Fitting a helical minibinder to the loops of NapF

A protein surface made of loops poses an awkward chemical problem. Nonpolar side chains lie among charged ones and exposed backbone groups, and a binder must cover the former while replacing the water it strips from the latter. The target here was such a surface on NapF, a ferredoxin-type protein from Alphaproteobacteria, and the binder was a helical miniprotein of 65 residues. All structures and binding changes came from computation, and none was measured.

Target sequence: MSSAPKLTSRRAFFSGLRGLPADAGETHTPNIIRPPWSWGFEDHCTACGDCIPACPENIIKAGPDGHPEIDFAKGECTFCDACADACNEPVFDRSAPAPWHLDVSVSSKCFAENGVYCRSCGDVCPESAIRIIPQLGGRARVLIGDDLCTGCGACFSACPVDAISIKPATEIAHG

Starting binder: GNYEYYFSNPEQEEKFEEFYEAIESNDLERAEKVFEEFREKYRGYEPMLHMKYDLVRFKRKYKRQ

Predicted starting complex, target first:
């Protein structure tokens, strides 16, 4: 029998999803982005720096305290797992559904939203997550589909006017 | 990663299994098609998030071949 292994499926808990915005463990916000799937960062990162040279896209840098930070000005994340492979601590949880929770947004500097033809971010998006929708007055609205966007950062350096902002998602108020 | 999900809808379970069979068979076109069909019906559902990032990783490896 040469059939592929079957996956057993079960319903996920609404509040138990790993990869959702964390609570008190996000003390390093507001704008610091940690490597993908580094959900154990707060409890386990030793600032050893091994993940930095491991990134083939060279997007991981040492922050002021030696801890890793993502710098999308240097390139994009390809989700290759090299940073996780280099880490000797239980920082990375590759079983989590999402690598991070990032808000990707477009500021008022956007050419397309000011009536200047531009599709740079849409053209580079590997997931086709960015829609540029004509509006009245020759303007366009740039929408980023959260269900498609991975937070890879490809759009960040493609923008000619630095209109793209990528930050950790703002926590919803705790009940 | 390896996840265990219980689907109340047999169609969802079949699509989930078909997606991972396509990846195992190194069939990008089928994996993308199945993911798109699953996503259109089941946006924001946790298995879709796992499929999304597994597809992203598969696409990266596929393009390097």
């Amino acid at each position: 029998m040469s059939s592929a292994p079957k996956l057993t499926s079960r319903r996920a808990f609404f509040s138990g999803l790993r990869g959702l915005p964390a609570d008190a463990g996000e003390t390093h916000t507001p704008n610091i982005i940690r490597p993908p799937w580094s959900w154990g960062f707060e409890d386990h990162c030793t600032a050893c720096g091994d993940c930095i040279p491991a990134c083939p896209e060279n997007i991981i840098k040492a922050g002021p305290d030696g801890h890793p930070e993502i710098d999308f000005a240097k390139g994009e994340c390809t989700f290759c797992d090299a940073c996780a492979d280099a880490c000797n601590e239980p920082v990375f949880d590759r079983s989590a559904p999402a690598p991070w929770h990032l808000d990707v947004s477009v500021s008022s500097k956007c050419f397309a939203e000011n009536g200047v033809y531009c599709r740079s971010c849409g053209d580079v998006c590997p997931e086709s997550a960015i829609r540029i929708i004509p509006q009245l007055g020759g303007r366009a609205r740039v929408l980023i589909g959260d269900d498609l966007c991975t937070g890879c950062g490809a759009c960040f350096s493609a923008c000619p006017v630095d209109a793209i902002s990528i930050k950790p998602a703002t926590e919803i108020a705790h009940g | 990663g390896n996840y265990e999900y219980y689907f109340s809808n047999p169609e969802q379970e079949e699509k989930f299994e078909e997606f991972y069979e396509a990846i195992e068979s190194n069939d990008l076109e089928r994996a993308e098609k199945v993911f798109e069909e699953f996503r259109e019906k089941y946006r924001g559902y946790e298995p879709m998030l796992h499929m999304k990032y597994d597809l992203v990783r598969f696409k990266r490896k596929y393009k390097r071949q």

The starting design presented mainly its third helix. Binder Tyr53 lay among target Trp37, Phe79, Ala98, Pro99 and Thr150, while binder Arg39, Arg43, Lys59 and Arg60 paired with target carboxylates. Each trial modified the best design so far, called the template, and was compared with it.

Trial 1 combined E4N and V56A, which greatly improved predicted affinity. Binder position 4, in a loop, had no lasting target contact before or after. In the third helix, Ala56 touched target Phe79 as valine had, but the binder shifted. Its Arg57 left target Trp37 and hydrogen bonded to the Phe79 backbone, and its Lys59 reached the backbone of target Pro126. The smaller side chain may have let the helix settle closer, although neither substitution was tested alone. Both entered the template.

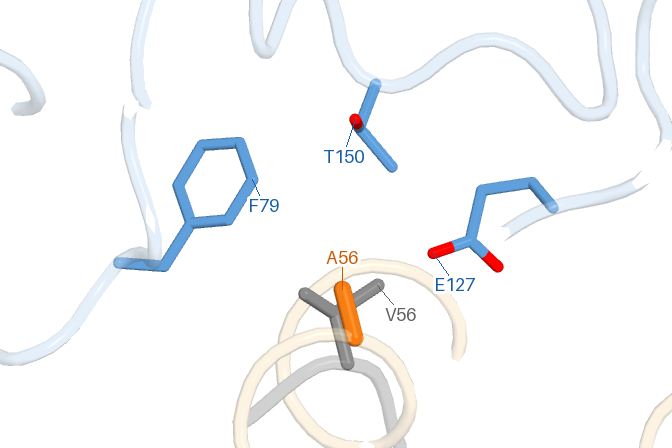
V56A beside target Phe79, Glu127 and Thr150, with the old side chain in gray, the new one in orange and target residues in blue. The close-ups each come from a single predicted structure, whose polar contacts are dashed; a bond that most other predictions lack is treated as absent in the text.

When R39N and Y53M were introduced in trial 2, predicted binding weakened sharply, and the template was retained. Arg39, in the binder's second helix, had paired with target Asp147 and rested against Leu148. Binder Tyr53 had both filled its nonpolar niche and hydrogen bonded to the backbone of target Thr150. The variant could not be placed reliably, and either the lost charge or the lost ring might have been responsible.

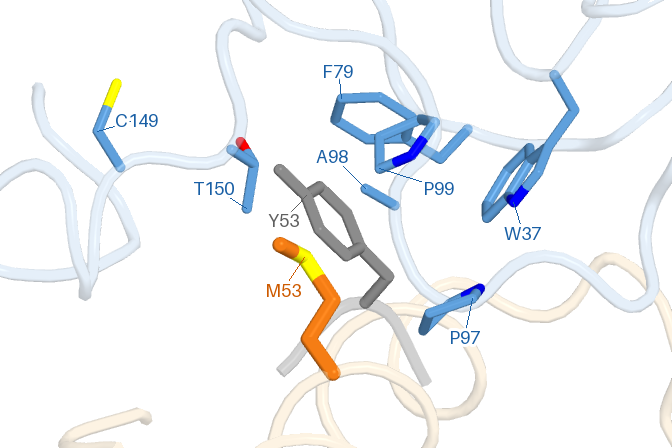
Y53M among target Trp37, Phe79, Pro99 and Thr150.

Relative to the template, H50V in trial 3 made the modelled interaction neither stronger nor weaker. Valine lay against target Pro97 as histidine had, although neighbouring binder Leu49 lost touch with that proline. The histidine ring apparently offered little that a small nonpolar group could not. The substitution was not kept.

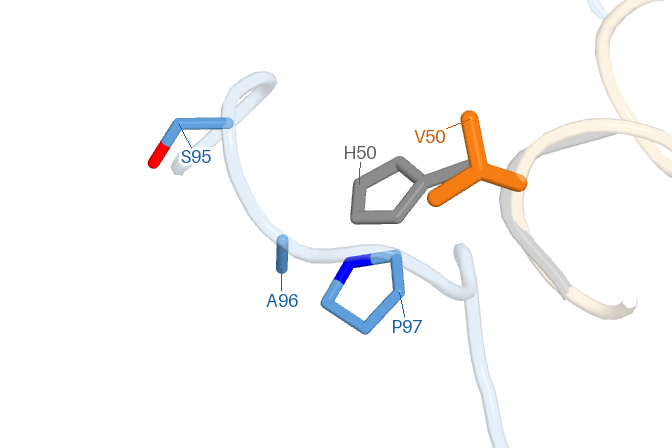
H50V near target Ser95, Ala96 and Pro97.

R57D and R60E, applied in trial 4, yielded a much looser predicted binder with no dependable placement, and were dropped. Binder Arg57 had formed a salt bridge with target Asp81, despite lying near the like charge of Arg94, and binder Arg60 had paired with target Glu76 and Glu127. Reversing both charges presumably turned attraction to this acidic patch into repulsion.

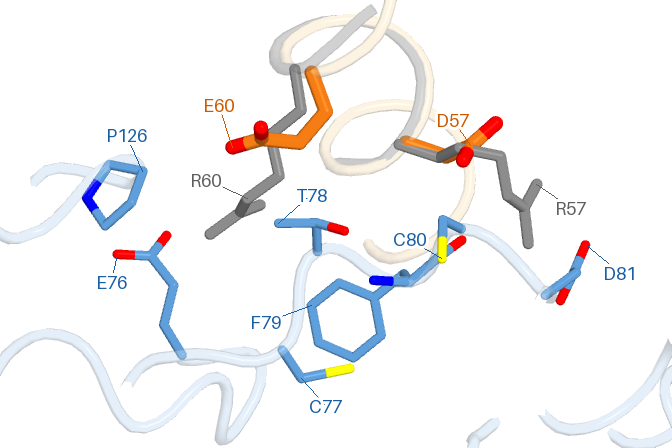
R57D and R60E laid onto the template's pose, near target Glu76, Phe79 and Asp81.

According to the model, Y53S with R64H in trial 5 probably lowered affinity. The binder adopted a different pose, in which Ser53 touched target Trp37 and hydrogen bonded to Arg94 but reached none of tyrosine's other partners. At the end of the helix, binder His64 lacked the salt bridge that arginine had made with target Glu57. The new hydrogen bond seemed a poor exchange for these losses, and the template stood.

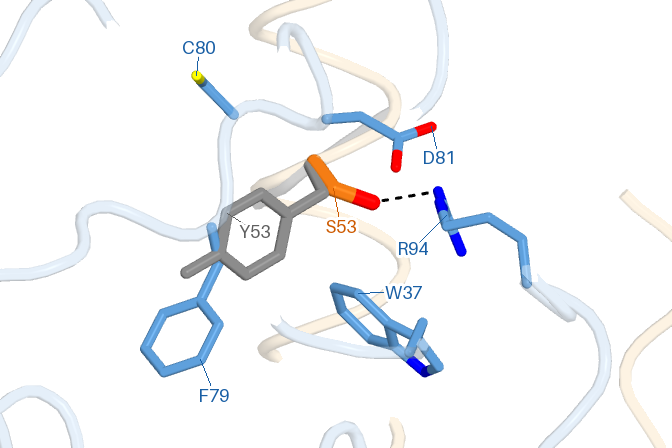
Y53S near target Trp37, Phe79 and Arg94, with the old binder laid onto the new pose.

Trial 6 made Y53I alone, which severely weakened predicted affinity and left the binding geometry uncertain. Isoleucine is nonpolar, but it is shorter than tyrosine, branches close to the backbone and has no hydroxyl to offer target Thr150. The niche beside target Trp37 and Phe79 therefore appeared to require more than hydrophobicity. Tyr53 stayed.

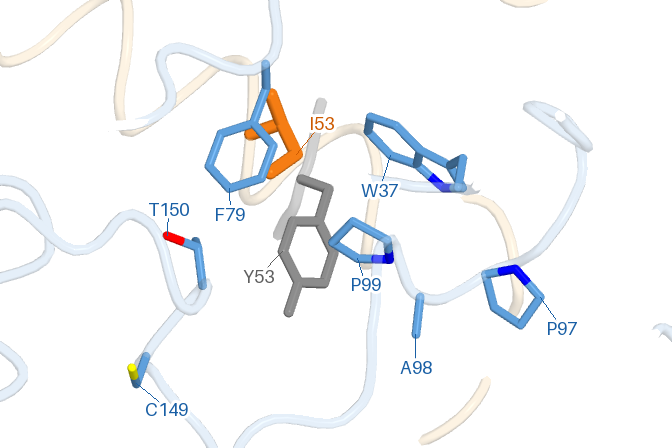
Y53I surrounded by target Trp37, Phe79, Ala98 and Pro99.

With R39H, A56L and R57K introduced in trial 7, binding was expected to weaken greatly, and all were discarded. No credible complex emerged. In the binder, a mostly neutral His39 would pair poorly with target Asp147, Leu56 might crowd target Phe79, and Lys57 might not bridge the Phe79 backbone and Asp81 as arginine's broad guanidinium group had. These possibilities could not be separated.

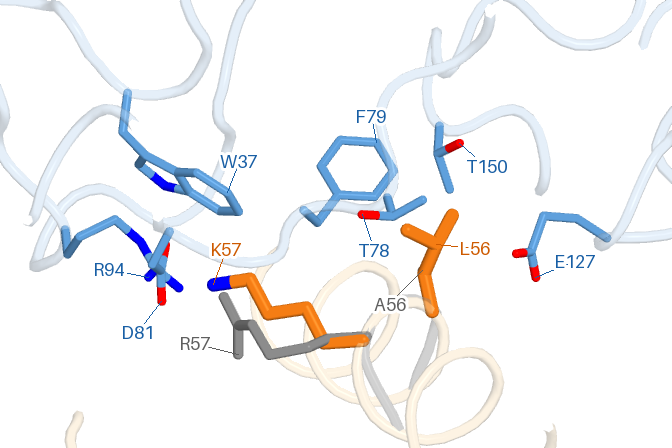
A56L and R57K laid onto the template's pose, near target Phe79, Asp81 and Thr150.

Compared with the template, A56R in trial 8 made the predicted interaction weaker. Binder Arg56 kept contact with target Phe79 and added salt bridges to Glu76 and Glu127 and a hydrogen bond to the Cys77 backbone. However, the pose shifted, and binder Arg60 lost its contact with target Pro126. Since Arg60 already served those glutamates, the additions may have been worth less than the close fit that alanine allowed. Ala56 remained.

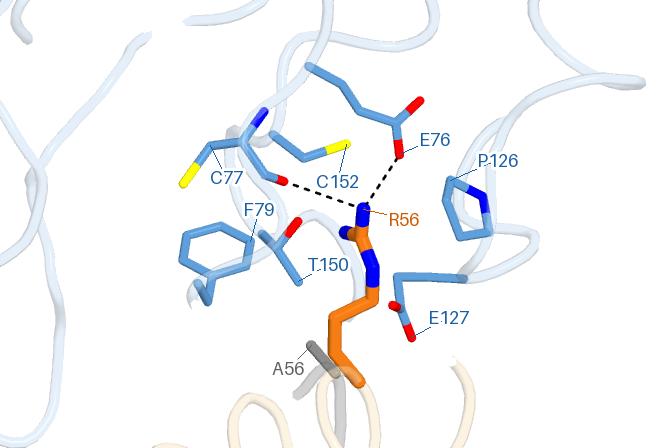
A56R near target Glu76, Cys77, Phe79 and Glu127.

E21D, applied in trial 9, yielded a binder predicted to be equivalent to the template. This position in the binder's first helix had no persistent target contact with either acid, so shortening the side chain changed little. It was not carried forward.

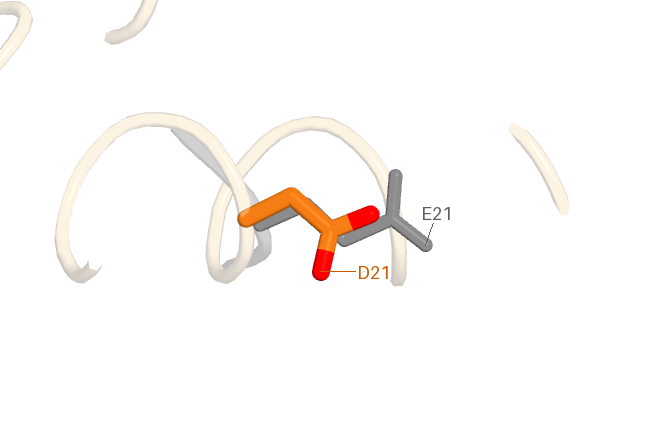
E21D, with no target residue close enough to be drawn.

By the model's estimate, Y53R in trial 10 probably lowered affinity by a large margin, and the variant found no convincing position on the target. Arginine has length and can donate hydrogen bonds, but here it would put a flexible, charged group where a rigid ring had lain among target Trp37, Phe79 and Pro99. Size and hydrogen bonding ability were apparently not enough, and the template was unchanged.

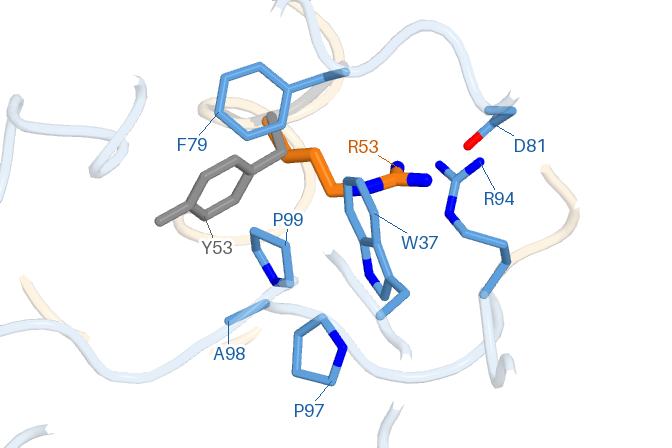
Y53R laid onto the template's pose, near target Trp37, Phe79, Arg94 and Pro99.

Trial 11 paired A56M with R60Q, which greatly weakened predicted affinity and left no trustworthy pose. Binder Met56 added bulk beside target Phe79, while binder Gln60 could not replace arginine's salt bridges to target Glu76 and Glu127. Crowding, lost charge or both could explain the result. Neither substitution was kept.

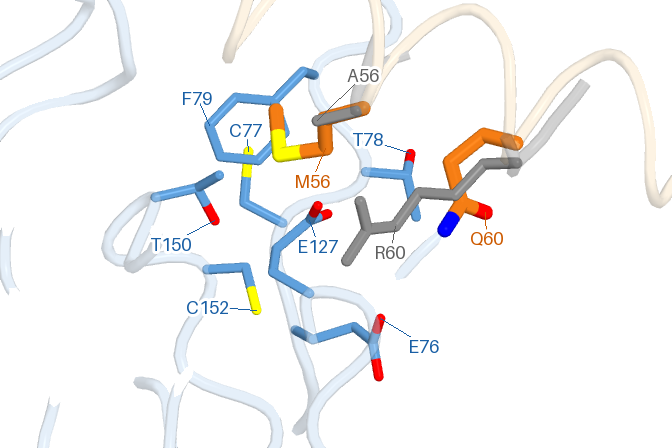
A56M and R60Q laid onto the template's pose, near target Glu76, Phe79 and Glu127.

When H50R was introduced in trial 12, predicted binding improved. Binder Arg50 preserved the contact with target Pro97 and added a hydrogen bond to the backbone of Ser95. Histidine and valine had each supplied only the proline contact, so the gain plausibly came from a side chain long enough to lie along the ring and still reach a carbonyl. H50R joined the template.

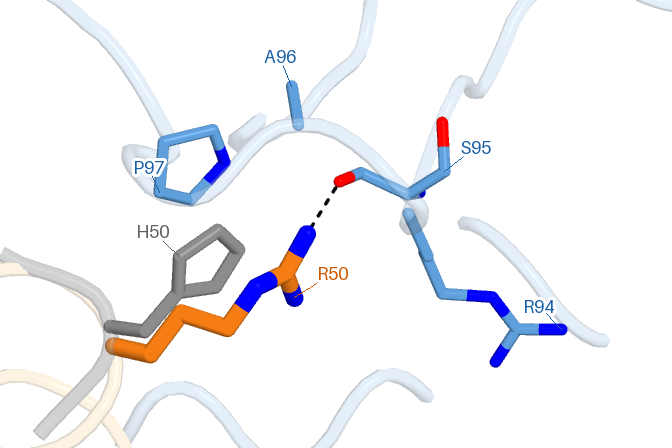
H50R beside target Arg94, Ser95 and Pro97.

Relative to that template, R43K, G44D and M48Y in trial 13 made the modelled interaction stronger. In the binder loop before the third helix, Lys43 touched target Asp147 where arginine had formed a salt bridge, and position 44 remained out of steady contact. Binder Tyr48, unlike methionine, lay against Asp147 and hydrogen bonded to its backbone. The pose shifted, and binder Arg50 also reached the backbone of target Arg94. Tyr48 offered an appealing explanation but was not isolated, and all three were carried forward.

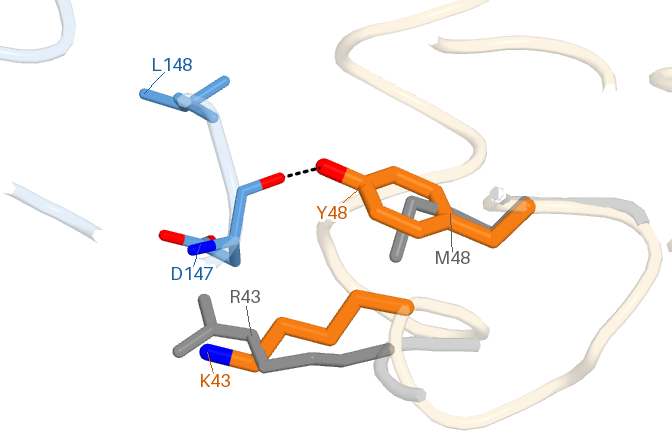
R43K and M48Y near target Asp147 and Leu148, with the old binder laid onto the new pose.

K52M, Y53L and R57K, applied in trial 14, yielded a far looser predicted binder whose placement was unresolved. Binder Lys52 had donated hydrogen bonds to the backbones of target Asp147 and Cys149, which methionine cannot do. The variant also gave up the binder's Tyr53 ring and altered its link from position 57 to target Phe79 and Asp81. No single loss could be blamed, and the template stood.

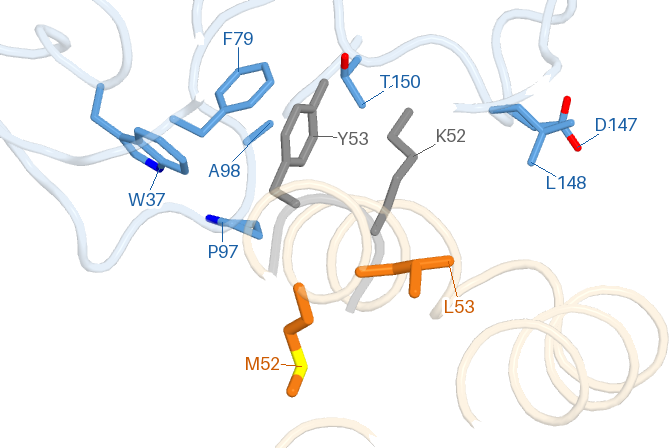
K52M and Y53L laid onto the template's pose, near target Trp37, Phe79, Asp147 and Thr150.

In the model, N2G, D44G and P47Q in trial 15 probably did not alter affinity. None of these binder positions held a steady target contact before or after. The harmless return to Gly44 suggested that Asp44 had contributed little in trial 13. The set was not adopted.

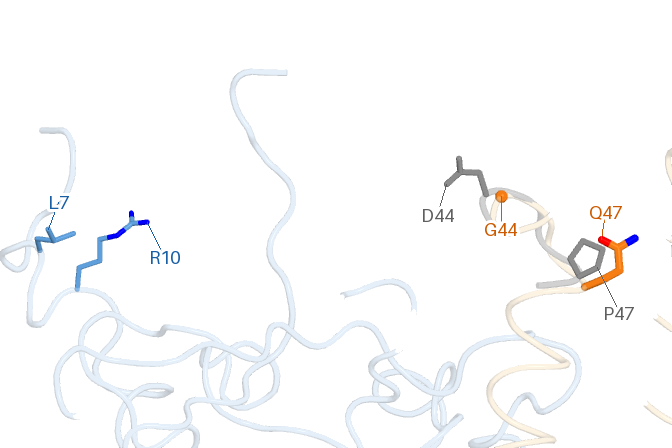
D44G and P47Q near target Leu7 and Arg10.

Trial 16 brought in N2Q, Y48N and Y53Q, which sharply weakened predicted affinity and gave no reliable complex. Binder position 2 had been out of contact, but the two tyrosines had each combined packing with a hydrogen bond to target backbone, at Asp147 and Thr150 respectively. Amides can hydrogen bond, yet they lack the reach and flat nonpolar face of those rings. The template was retained.

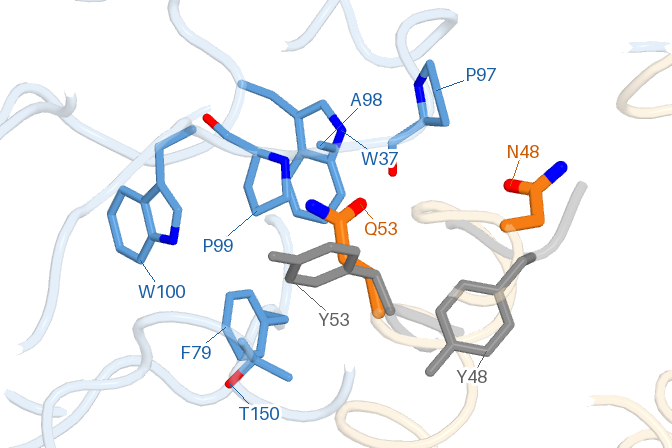
Y48N and Y53Q laid onto the template's pose, near target Trp37, Phe79, Pro99 and Thr150.

With E46K introduced in trial 17, binding was expected to weaken. Glu46, at the start of the binder's third helix, had rested against target Pro97, whereas lysine made no lasting contact. Acidic residues also tend to stabilize the first turn of a helix, which may have mattered. Positive charge was not useful everywhere, and Glu46 stayed.

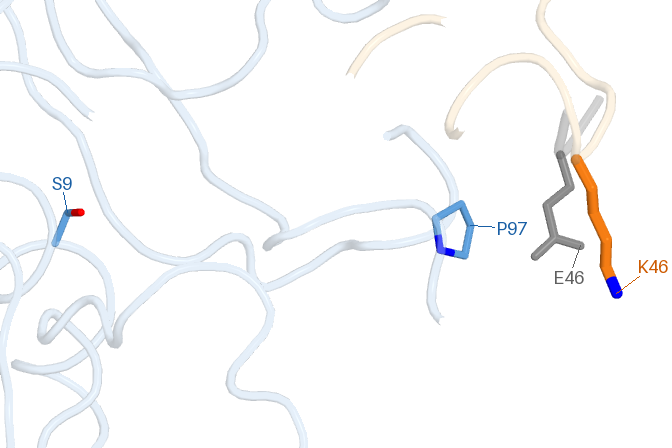
E46K near target Ser9 and Pro97.

Compared with the template, Q12M in trial 18 made the predicted interaction stronger. Gln12, in the binder's first helix, had been out of contact, and methionine only grazed target Ala4. Elsewhere, binder Asn4 formed a backbone hydrogen bond with target Ser2, and binder Tyr5 settled against target Ser3 and Ala4, while binder Arg50 lost its bond to target Arg94. Methionine may have helped the target's amino terminus lie against the binder, though its own slight contact hardly explained the gain. Q12M entered the template.

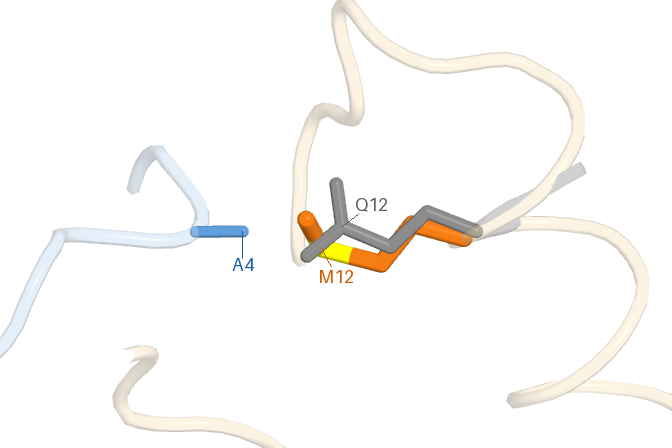
Q12M beside target Ala4.

K43R, K52R and R57M, applied in trial 19, yielded a much looser predicted binder and were discarded. Binder Arg43 paired with target Asp147, as lysine by then also did. Binder Arg52 kept lysine's backbone bonds and added one to target Asp146, and binder Leu49 gained contact with target Ala98. Binder Met57 still touched target Phe79 but lost both the bond to its backbone and the salt bridge to Asp81. That loss was the most visible cost, although a poor fit of Arg52 could not be excluded.

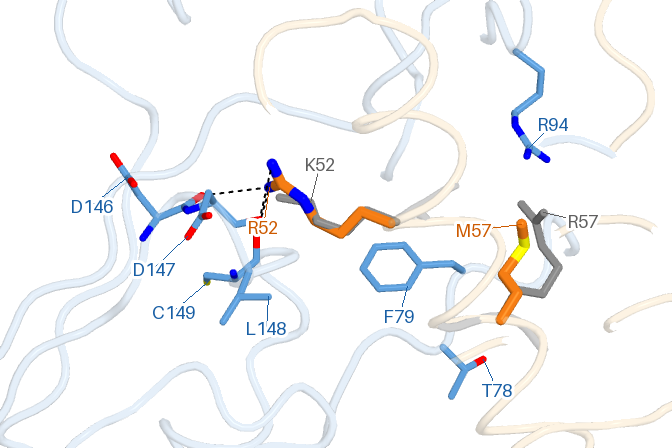
K52R and R57M near target Phe79, Asp146, Asp147 and Cys149.

The best design overall was the template from trial 18, carrying E4N, Q12M, R43K, G44D, M48Y, H50R and V56A. Its interface was modelled with confidence, and it was predicted to bind far better than the starting design.

Final binder: GNYNYYFSNPEMEEKFEEFYEAIESNDLERAEKVFEEFREKYKDYEPYLRMKYDLARFKRKYKRQ

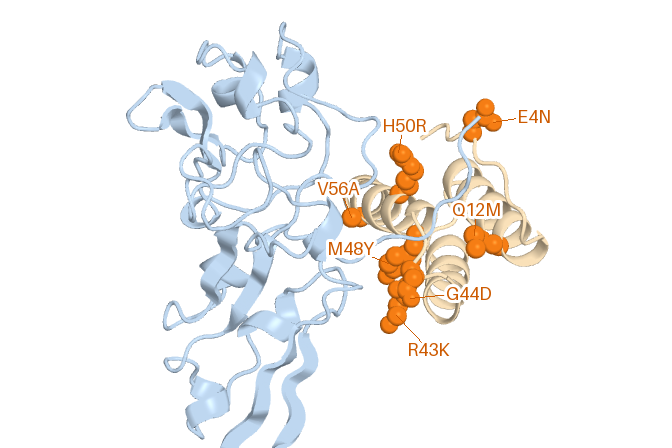
The final complex, with the target in pale blue, the binder in pale orange and side chains that differ from the start as orange spheres.

The predictions favored a binder whose third helix set Tyr53 among target Trp37, Phe79, Ala98 and Pro99, with a hydrogen bond to the Thr150 backbone. Every variant lacking that tyrosine fared worse, including both single substitutions. Beside it, they favored a small Ala56 against target Phe79. Side chains that combined packing with bonds to target backbone also suited the site: Arg50 at target Ser95 and Pro97 and, on less direct evidence, Tyr48 and Lys52 around target Asp147.

Around this centre, the favored design matched positive charges to target acids, with binder Arg39 and Lys43 at Asp147, Arg57 at Asp81, Lys59 at Glu127, Arg60 at Glu76 and Arg64 at Glu57, though none of these was tested alone. Met12 was also preferred, perhaps through contacts with the target's amino terminus, which deserve caution because chain ends are often mobile. The predictions argued against replacing binder Tyr53, enlarging position 56, putting lysine at 46, or removing the positive charges at 57 and 60.